The target is a hydrogenase maturation protease from Terasakiella.

Target sequence: MHKNAHTHIICFGNPLHGDDGFGTAVFKALSQQDLGTDVKLMDGGTSSLSALNLFEGCEQAIVVDALKDDTGTVGLSWHSAEHFKAQTHAGEISSHGLGVGAILQGLDILAEDQKVVEDIKVLTCTVASPKTFKMELSAEVGAKVDEAVGLILDHVSQGGSL

Starting binder: SEEEKEERIFELKLKIAENKANIAELREDFPQLVEKMISQGFSEEKIKAFSEWASKQEKNLIKKLESLKKELKAAEAQ

The two are predicted to dock like this:
């Protein structure tokens, strides 16, 4: 019998395409932490329909992904689920799978008939460079991984107080 | 350069293959999710809404695939 964790941390990414692997790098960094029994770290992969299952059984979900930004600015940002659900061109923002925006839209359809997590936040790192076939992050995006881990862990401790 | 052209063609072929895999994965996942929704007691209206949403996602992936194929054809003709 598996225990439900209060928090799911779900990292999406494609590590074959440079900075599009940001979420994968965060997953790897978090996997080296002692997260306790109230947190389940999950690999969301490239955001297929099956990713909807990763949101089951938790009270809080933290989604981690890269966000394409043509301005060239690299930075970390928190977003509401509503922000990402409102993106009508999710395929243009993400280069892998359906994209987080589409997955969050799918969750809304499920939520009307079933209990699904309502506390969902998305942490993104904007990526400045065109994606290429590359197995590593740019130095600038790579430097954001440890900061992202810290932000996620801070958010988890705040969410647990409710 | 010829090296830049060859690199672009390789990149496009990889993206096309990944997009085809995404379409195949969606098509495999969809009936399994519908079966799960039925077993969980979702209404027929909700299953229809989910199916329409999933069909839109498939159409988006197919549109991206066709765009990538056009880019590849253009790059090969360069």
């Amino acid at each position: 019998m598996h225990k439900n964790a209060h928090t799911h941390i779900i990292c999406f990414g494609n590590p074959l395409h440079g900075d599009d692997g940001f979420g994968t790098a965060v997953f790897k960094a978090l996997s080296q932490q002692d997260l306790g029994t109230d947190v389940k770290l999950m690999d969301g992969g490239t955001s297929s329909l099956s990713a909807l299952n990763l949101f089951e059984g938790c009270e809080q979900a933290i989604v981690v992904d890269a966000l394409k930004d043509d301005t060239g600015t690299v930075g970390l940002s928190w977003h509401s689920a509503e922000h990402f659900k409102a993106q009508t061109h999710a395929g243009e923002i993400s280069s892998h799978g359906l994209g987080v925006g589409a997955i969050l839209q799918g969750l809304d359809i499920l939520a009307e008939d079933q209990k699904v997590v309502e506390d969902i936040k998305v942490l993104t790192c904007t990526v400045a460079s065109p994606k290429t076939f590359k197995m590593e992050l740019s130095a600038e995006v790579g430097a954001k991984v440890d900061e992202a881990v810290g932000l996620i862990l801070d958010h988890v401790s705040q969410g647990g107080s409710l | 350069s010829e090296e830049e052209k060859e690199e672009r063609i390789f990149e496009l072929k990889l993206k096309i293959a990944e997009n085809k895999a995404n379409i195949a994965e969606l098509r495999e996942d969809f009936p399994q999710l519908v079966e799960k929704m039925i077993s969980q007691g979702f209404s027929e209206e909700k299953i229809k809404a989910f199916s329409e949403w999933a069909s839109k996602q498939e159409k988006n992936l197919i549109k991206k695939l066709e765009s990538l194929k056009k880019e590849l054809k253009a790059a090969e003709a360069q």

Every structure and binding outcome here is a computed prediction, untested by experiment.

## Mutant 1

The baseline, meaning the best design so far, begins as the starting binder. On its second helix, A49 grazes target I109, and K64 grazes target S94 and S95. Is predicted binding weaker or stronger with A49->I + K64->L?

Neither, so the baseline stays. Binder I49 packs against target I109 and binder L64 brushes target S94, while binder Q40 loses its backbone hydrogen bond to target Q114. Extra hydrophobic bulk at these peripheral positions seems to add little.

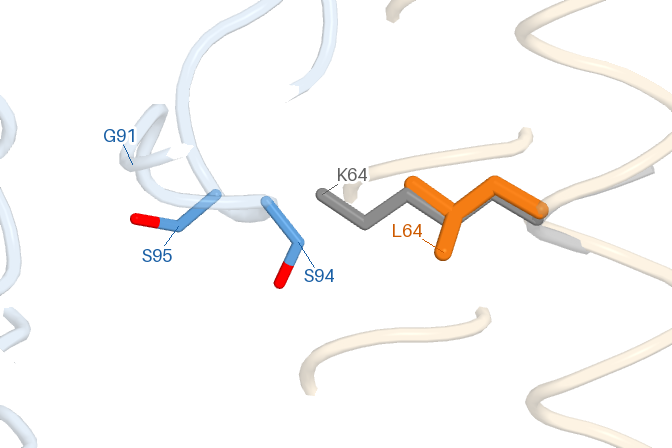
K64->L near target G91, S94 and S95, with the old side chain gray, the new one orange and target residues blue. In every panel, a dashed line is a polar contact in that particular model; the text follows the consensus of the predictions, so the two can differ.

## Mutant 2

Binder K36, on the first helix, hydrogen-bonds to target N53 and forms a salt bridge with target E56. Binder A49 grazes target I109. What word sums up the predicted binding effect of K36->R + A49->G?

Decline, and both replacements are dropped. Arginine keeps lysine's partners, glycine makes no lasting contact, and the backbone bond from binder Q40 to target Q114 disappears. Flexible glycine may destabilize the helix, though arginine could also contribute.

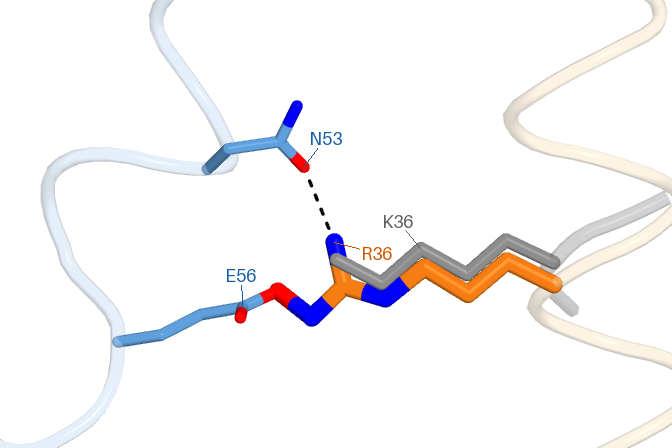
K36->R beside target N53 and E56.

## Mutant 3

Binder L26, on the first helix, rests against target L49. Binder F50, on the second, lies against target L52, I109 and L110. After L26->V + F50->R, does predicted binding go down?

Yes, sharply, so the baseline stands. Valine hardly reaches target L49 and L98. Arginine touches target I109 and hydrogen-bonds to the backbone of target G106, but leaves both leucines. Binder L33 also loses target L49. Shortening one hydrophobic side chain and putting a charge in place of another probably spoils the fit to this nonpolar patch.

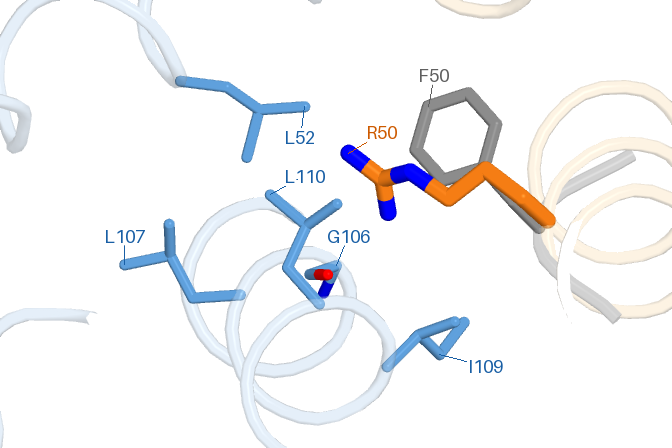
F50->R among target L52, G106, I109 and L110.

## Mutant 4

On the first helix, binder E25 touches and hydrogen-bonds to target S48, and binder L26 contacts target L49. Is E25->Y + L26->F predicted to give a stronger binder?

No, it binds about as well in the model and is not kept. Tyrosine finds no stable partner, while phenylalanine reaches target L49 and L98, and binder F30 also meets target L49. Position 26 appears to accept a larger hydrophobic group, which may offset any cost of losing the bond to target S48.

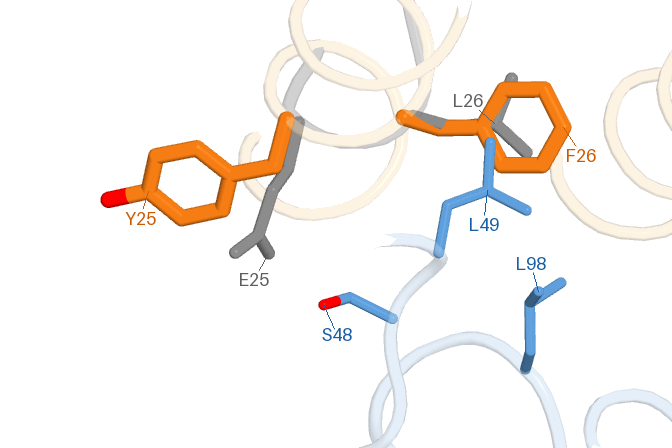
E25->Y + L26->F near target S48, L49 and L98.

## Mutant 5

Binder E25 bonds to target S48. Binder K46, early in the second helix, lies along target I109, E112 and D113, with a hydrogen bond to the I109 backbone and a salt bridge to E112. Is the E25->D + K46->R mutant expected to bind more weakly or more strongly?

Neither, and the baseline is unchanged. The shorter aspartate loses target S48. Arginine retains lysine's packing without its hydrogen bond or salt bridge. These particular polar links seem dispensable, perhaps because water competes for them.

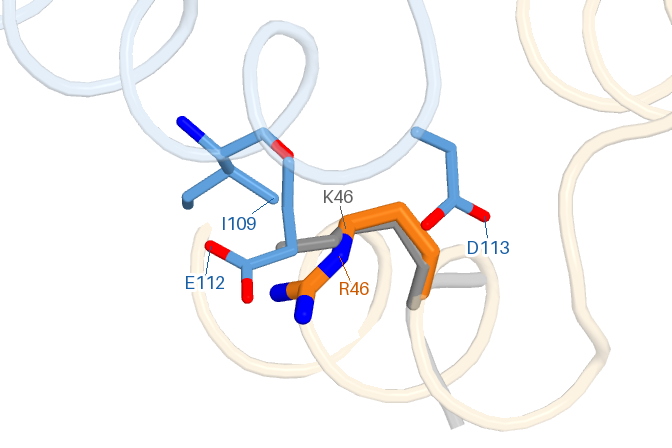
K46->R beside target I109, E112 and D113.

## Mutant 6

Toward opposite ends of the first helix, binder L14 contacts target F133 and binder M37 contacts target L110. What does L14->A + M37->F do to predicted binding?

Nothing, so neither replacement is adopted. Both new residues keep the old partners, although binder F50 loses target I109. These hydrophobic contacts appear tolerant of changes in side-chain size.

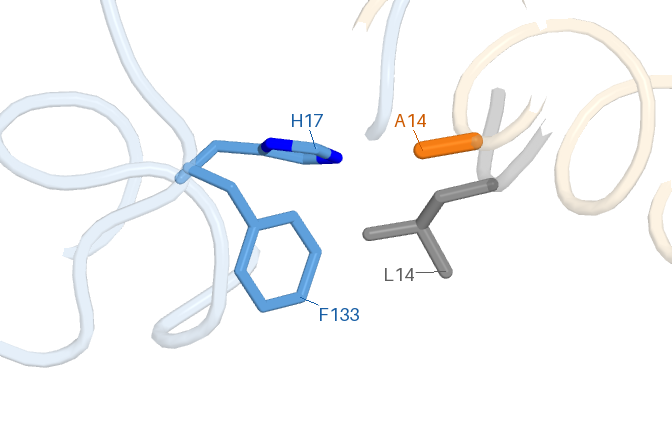
L14->A near target H17 and F133.

## Mutant 7

Binder F50 sits against target L52, I109 and L110, and binder K64 lightly touches target S94 and S95. Does modelled binding fall after F50->Y + K64->I?

Yes, it falls a long way, and the mutant is discarded. Tyrosine keeps only target I109, and isoleucine has no steady contact. Binder E7, E11 and K15 gain contacts around target T132 and H17, but binder D29, L33 and K36 lose links to target S50, L49 and N53. A hydroxyl in the hydrophobic patch may shift the whole binder. Position 50 is the likelier cause, since leucine at 64 is tolerated in mutant 1.

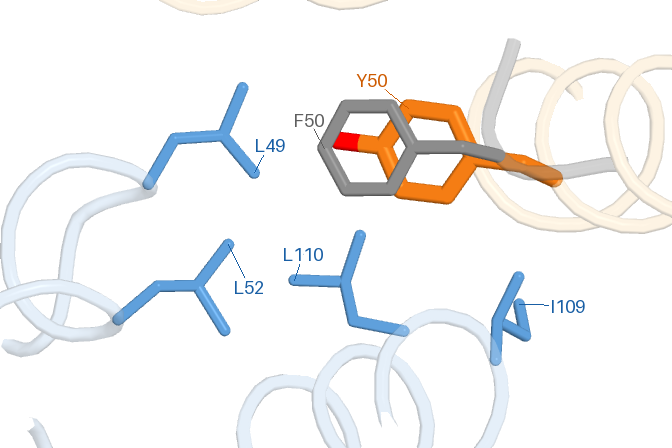
F50->Y among target L49, L52, I109 and L110.

## Mutant 8

Binder K36 pairs with target N53 and E56, and binder K46 with target I109, E112 and D113. Does K36->R + K46->D make a stronger binder in the prediction?

No, it is predicted to be far weaker, and the baseline remains. Arginine again preserves the contacts at 36, but aspartate loses those at 46 and puts a negative charge near target D113. Repulsion is a plausible cause, although K36->R also appears in the unfavorable mutant 2 and may share responsibility.

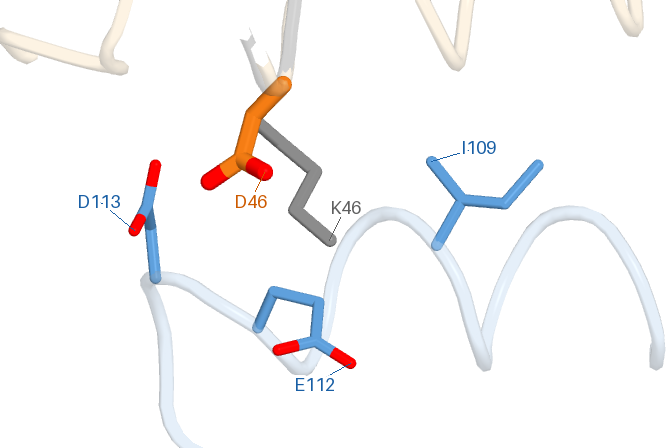
K46->D beside target I109, E112 and D113.

## Mutant 9

On the second helix, binder K46 meets target I109, E112 and D113, and binder F50 covers target L52, I109 and L110. Weaker or stronger: what is the prediction for K46->R + F50->H?

Much weaker, so neither is retained. The binder cannot be placed reliably, leaving no new contacts to interpret. Because K46->R is tolerated in mutant 5, suspicion falls on histidine, whose smaller, more polar ring probably suits the hydrophobic patch poorly.

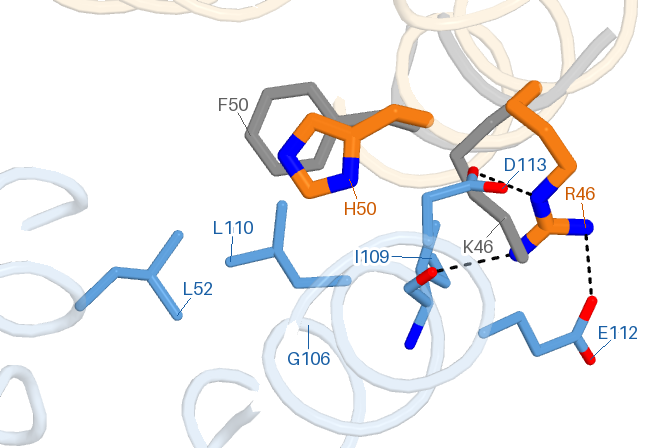
K46->R + F50->H with target L52, I109, L110, E112 and D113.

## Mutant 10

Binder E11, on the first helix, skims target K131, T132 and F133. Binder F42, in the loop between the helices, rests on target L110, D113 and Q114. Which word describes the predicted binding consequence of E11->D + F42->Y?

Improvement, and this mutant becomes the baseline. Aspartate only skims target K131 and T132. Tyrosine packs against target L110 and hydrogen-bonds to its backbone, while binder K46 and F50 lose packing with target D113 and I109, respectively. A ring that also offers a hydrogen bond may suit this edge of the patch, but neither replacement is tested alone.

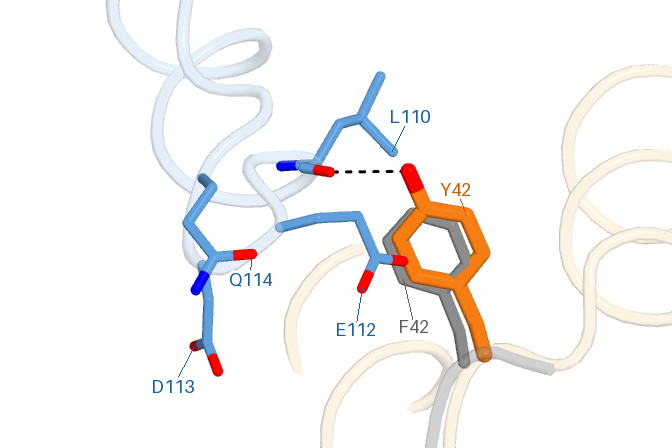
F42->Y near target L110, D113 and Q114.

## Mutant 11

Binder D11 makes glancing contact with target K131 and T132, while binder K36 bonds to target N53 and E56. With D11->L + K36->S, does predicted binding drop?

Yes, steeply, so the baseline stays. Leucine packs against target T132, and binder F50 regains target I109. However, serine reaches neither of lysine's partners, and binder D29 loses its bond to the backbone of target S50. Losing lysine's reach and charge likely matters, though leucine's share is unknown.

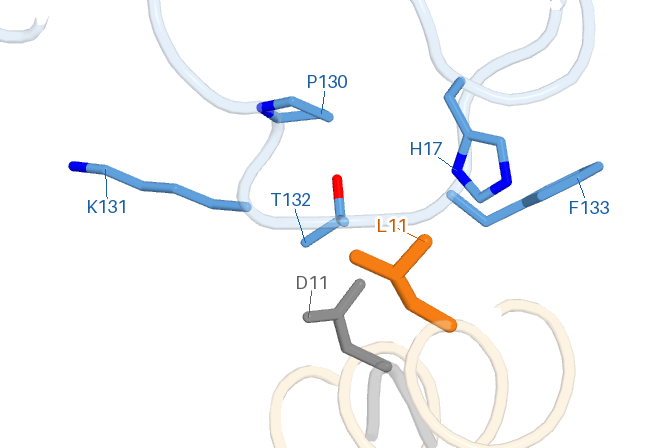
D11->L near target H17, K131, T132 and F133.

## Mutant 12

Binder L33, on the first helix, touches target L49. Binder Y42 packs against target L110 and bonds to its backbone. Is the L33->N + Y42->L mutant a stronger binder by prediction?

No, it is predicted to be weaker and is set aside. Asparagine only brushes target L49 and L52. Leucine contacts target D113 instead of L110, and binder F50 loses target L110 too. Thinner hydrophobic coverage and the missing tyrosine bond could each explain the decline.

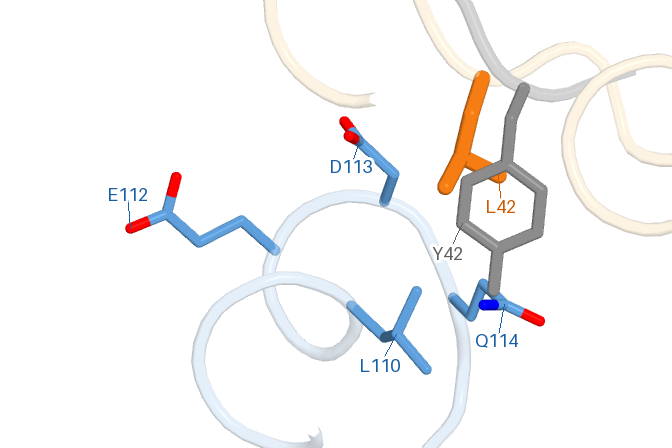
Y42->L near target L110, D113 and Q114.

## Mutant 13

In the current baseline, binder K46 hydrogen-bonds to the backbone of target I109. Farther along the second helix, binder W53 lies against target L49, A102, G106 and I109. Is predicted binding weaker or stronger with K46->T + W53->Y?

Stronger, making this the new baseline. Threonine touches and hydrogen-bonds to target D113, which binder S43 also engages. Tyrosine keeps tryptophan's partners, adds target Q105 and bonds to the backbone of target A102. Binder Q57 gains target L98, although binder Y42's hydrogen bond and F50's packing with target L110 are lost. Both new hydroxyls find acceptors, so either replacement or both may help.

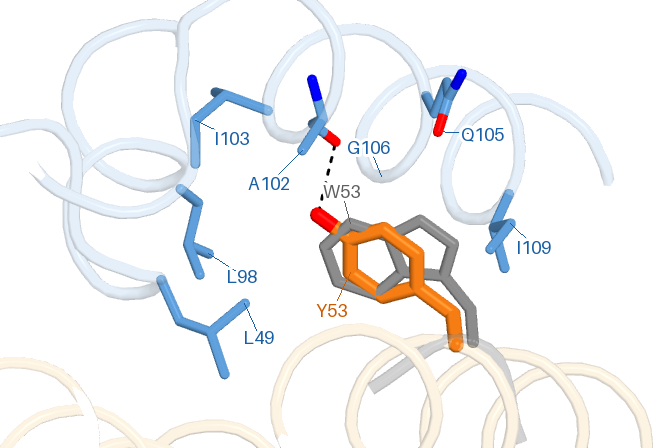
W53->Y among target L49, A102, Q105, G106 and I109.

## Mutant 14

Binder L26 contacts target L49, and binder F50 now rests on target L52. What verdict captures the predicted binding effect of L26->D + F50->S?

Decline, and a severe one, so the baseline holds. No trustworthy bound arrangement emerges. Replacing hydrophobic residues with a charged one and a small polar one probably removes essential packing against the target's leucines, but their effects cannot be separated.

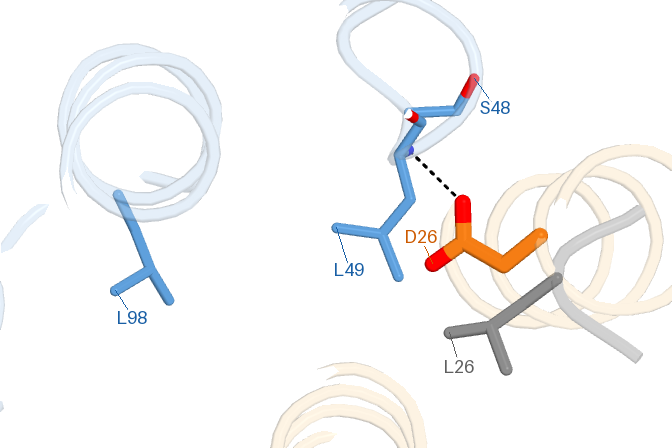
L26->D near target S48, L49 and L98.

## Mutant 15

Binder K15, on the first helix, leans on target H17. Binder N60, on the second, has no persistent target contact. Does computed binding go down after K15->F + N60->K?

No, it stays level, and the pair is not carried forward. Phenylalanine also leans on target H17, and the new lysine finds no partner. The interface changes little, which fits the result.

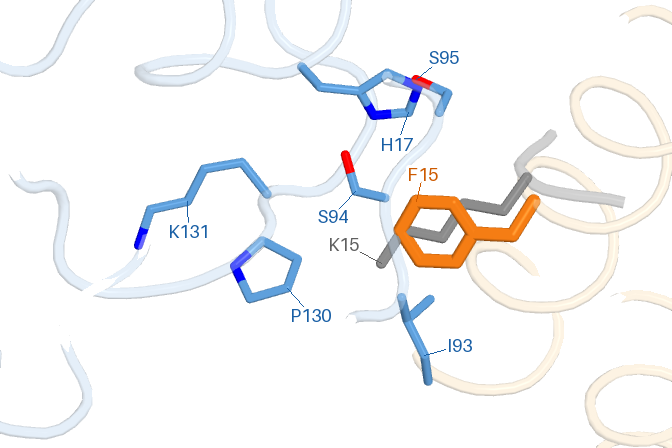
K15->F near target H17, S95 and P130.

## Mutant 16

Binder K15 touches target H17, while binder N22, also on the first helix, grazes target T46 and G97. Is K15->F + N22->K expected to bind more strongly?

No, its predicted binding is about equal, so the baseline stays. Phenylalanine contacts target H17 and T132. Lysine touches target G97 and hydrogen-bonds to target T46 and the backbones of T46 and S47. These additions bring no clear gain, possibly because the polar groups must shed water to pair.

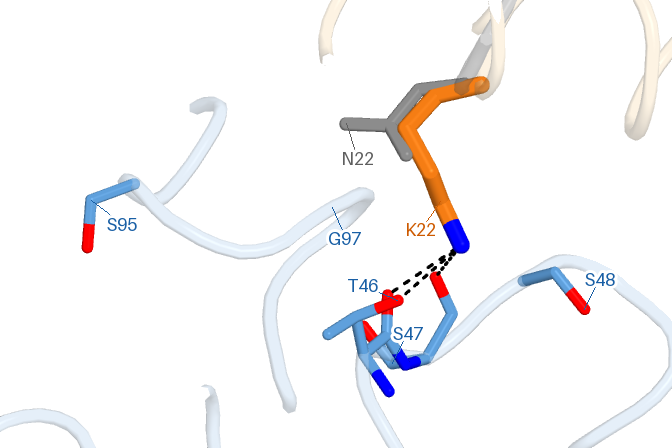
N22->K near target T46, S47 and G97.

## Mutant 17

On the first helix, binder F10 rests on target F133, and binder E25 bonds to target S48. Weaker or stronger: how is F10->G + E25->R predicted to bind?

Neither, and the baseline is retained. Glycine gives up the aromatic contact, while arginine touches target S48 and hydrogen-bonds to target T46. Position 25 seems permissive, and the contact with target F133 may be secondary.

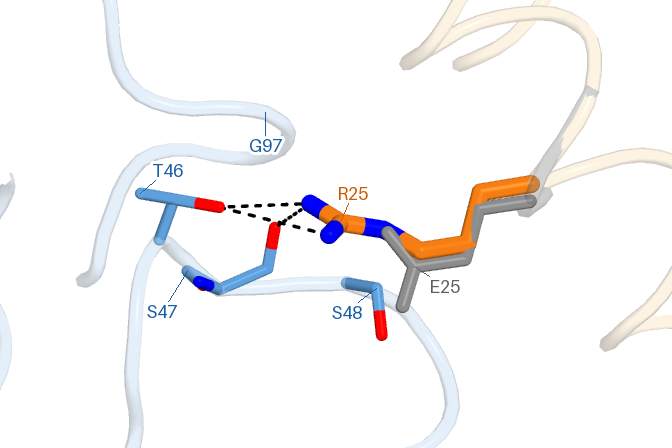
E25->R near target T46, S47 and S48.

## What the predictions favor

The best design is mutant 13, which carries E11->D + F42->Y + K46->T + W53->Y. It is predicted to bind better than the starting binder, with a confidently modelled interface.

Final binder: SEEEKEERIFDLKLKIAENKANIAELREDFPQLVEKMISQGYSEETIKAFSEYASKQEKNLIKKLESLKKELKAAEAQ

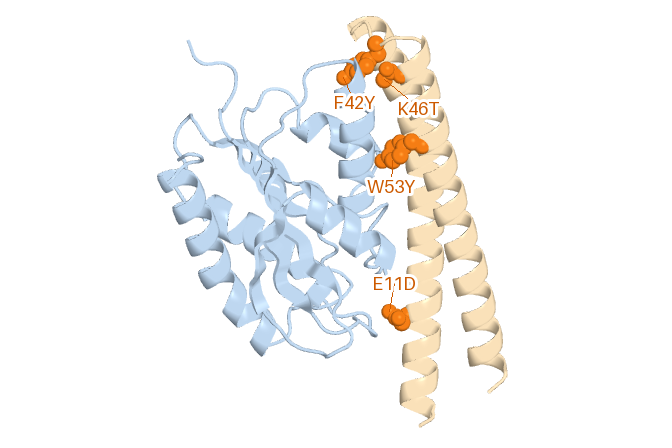
The final complex, with the target pale blue, the binder pale orange and side chains that differ from the start as orange spheres.

The predictions favor hydrophobic coverage of target L49, L52, I109 and L110. Binder F50 looks especially important, since every mutant replacing it fares much worse, even with tyrosine, though each also carries another replacement. Binder position 26 appears to need a sizeable hydrophobic residue such as leucine or phenylalanine, and 33 is best left as leucine.

Around that patch, the favored binder has tyrosines at 42 and 53, threonine at 46 bonding to target D113, and lysine at 36 reaching target N53 and E56. Binder positions 10, 14, 15, 22, 25, 37 and 60 appear more forgiving, and extra contacts there need not improve predicted binding.

The predictions argue against polar groups at binder positions 26, 33 and 50, against shortening the side chain at 26 or 36, and against a negative charge at 46 beside the target's acidic E112 and D113.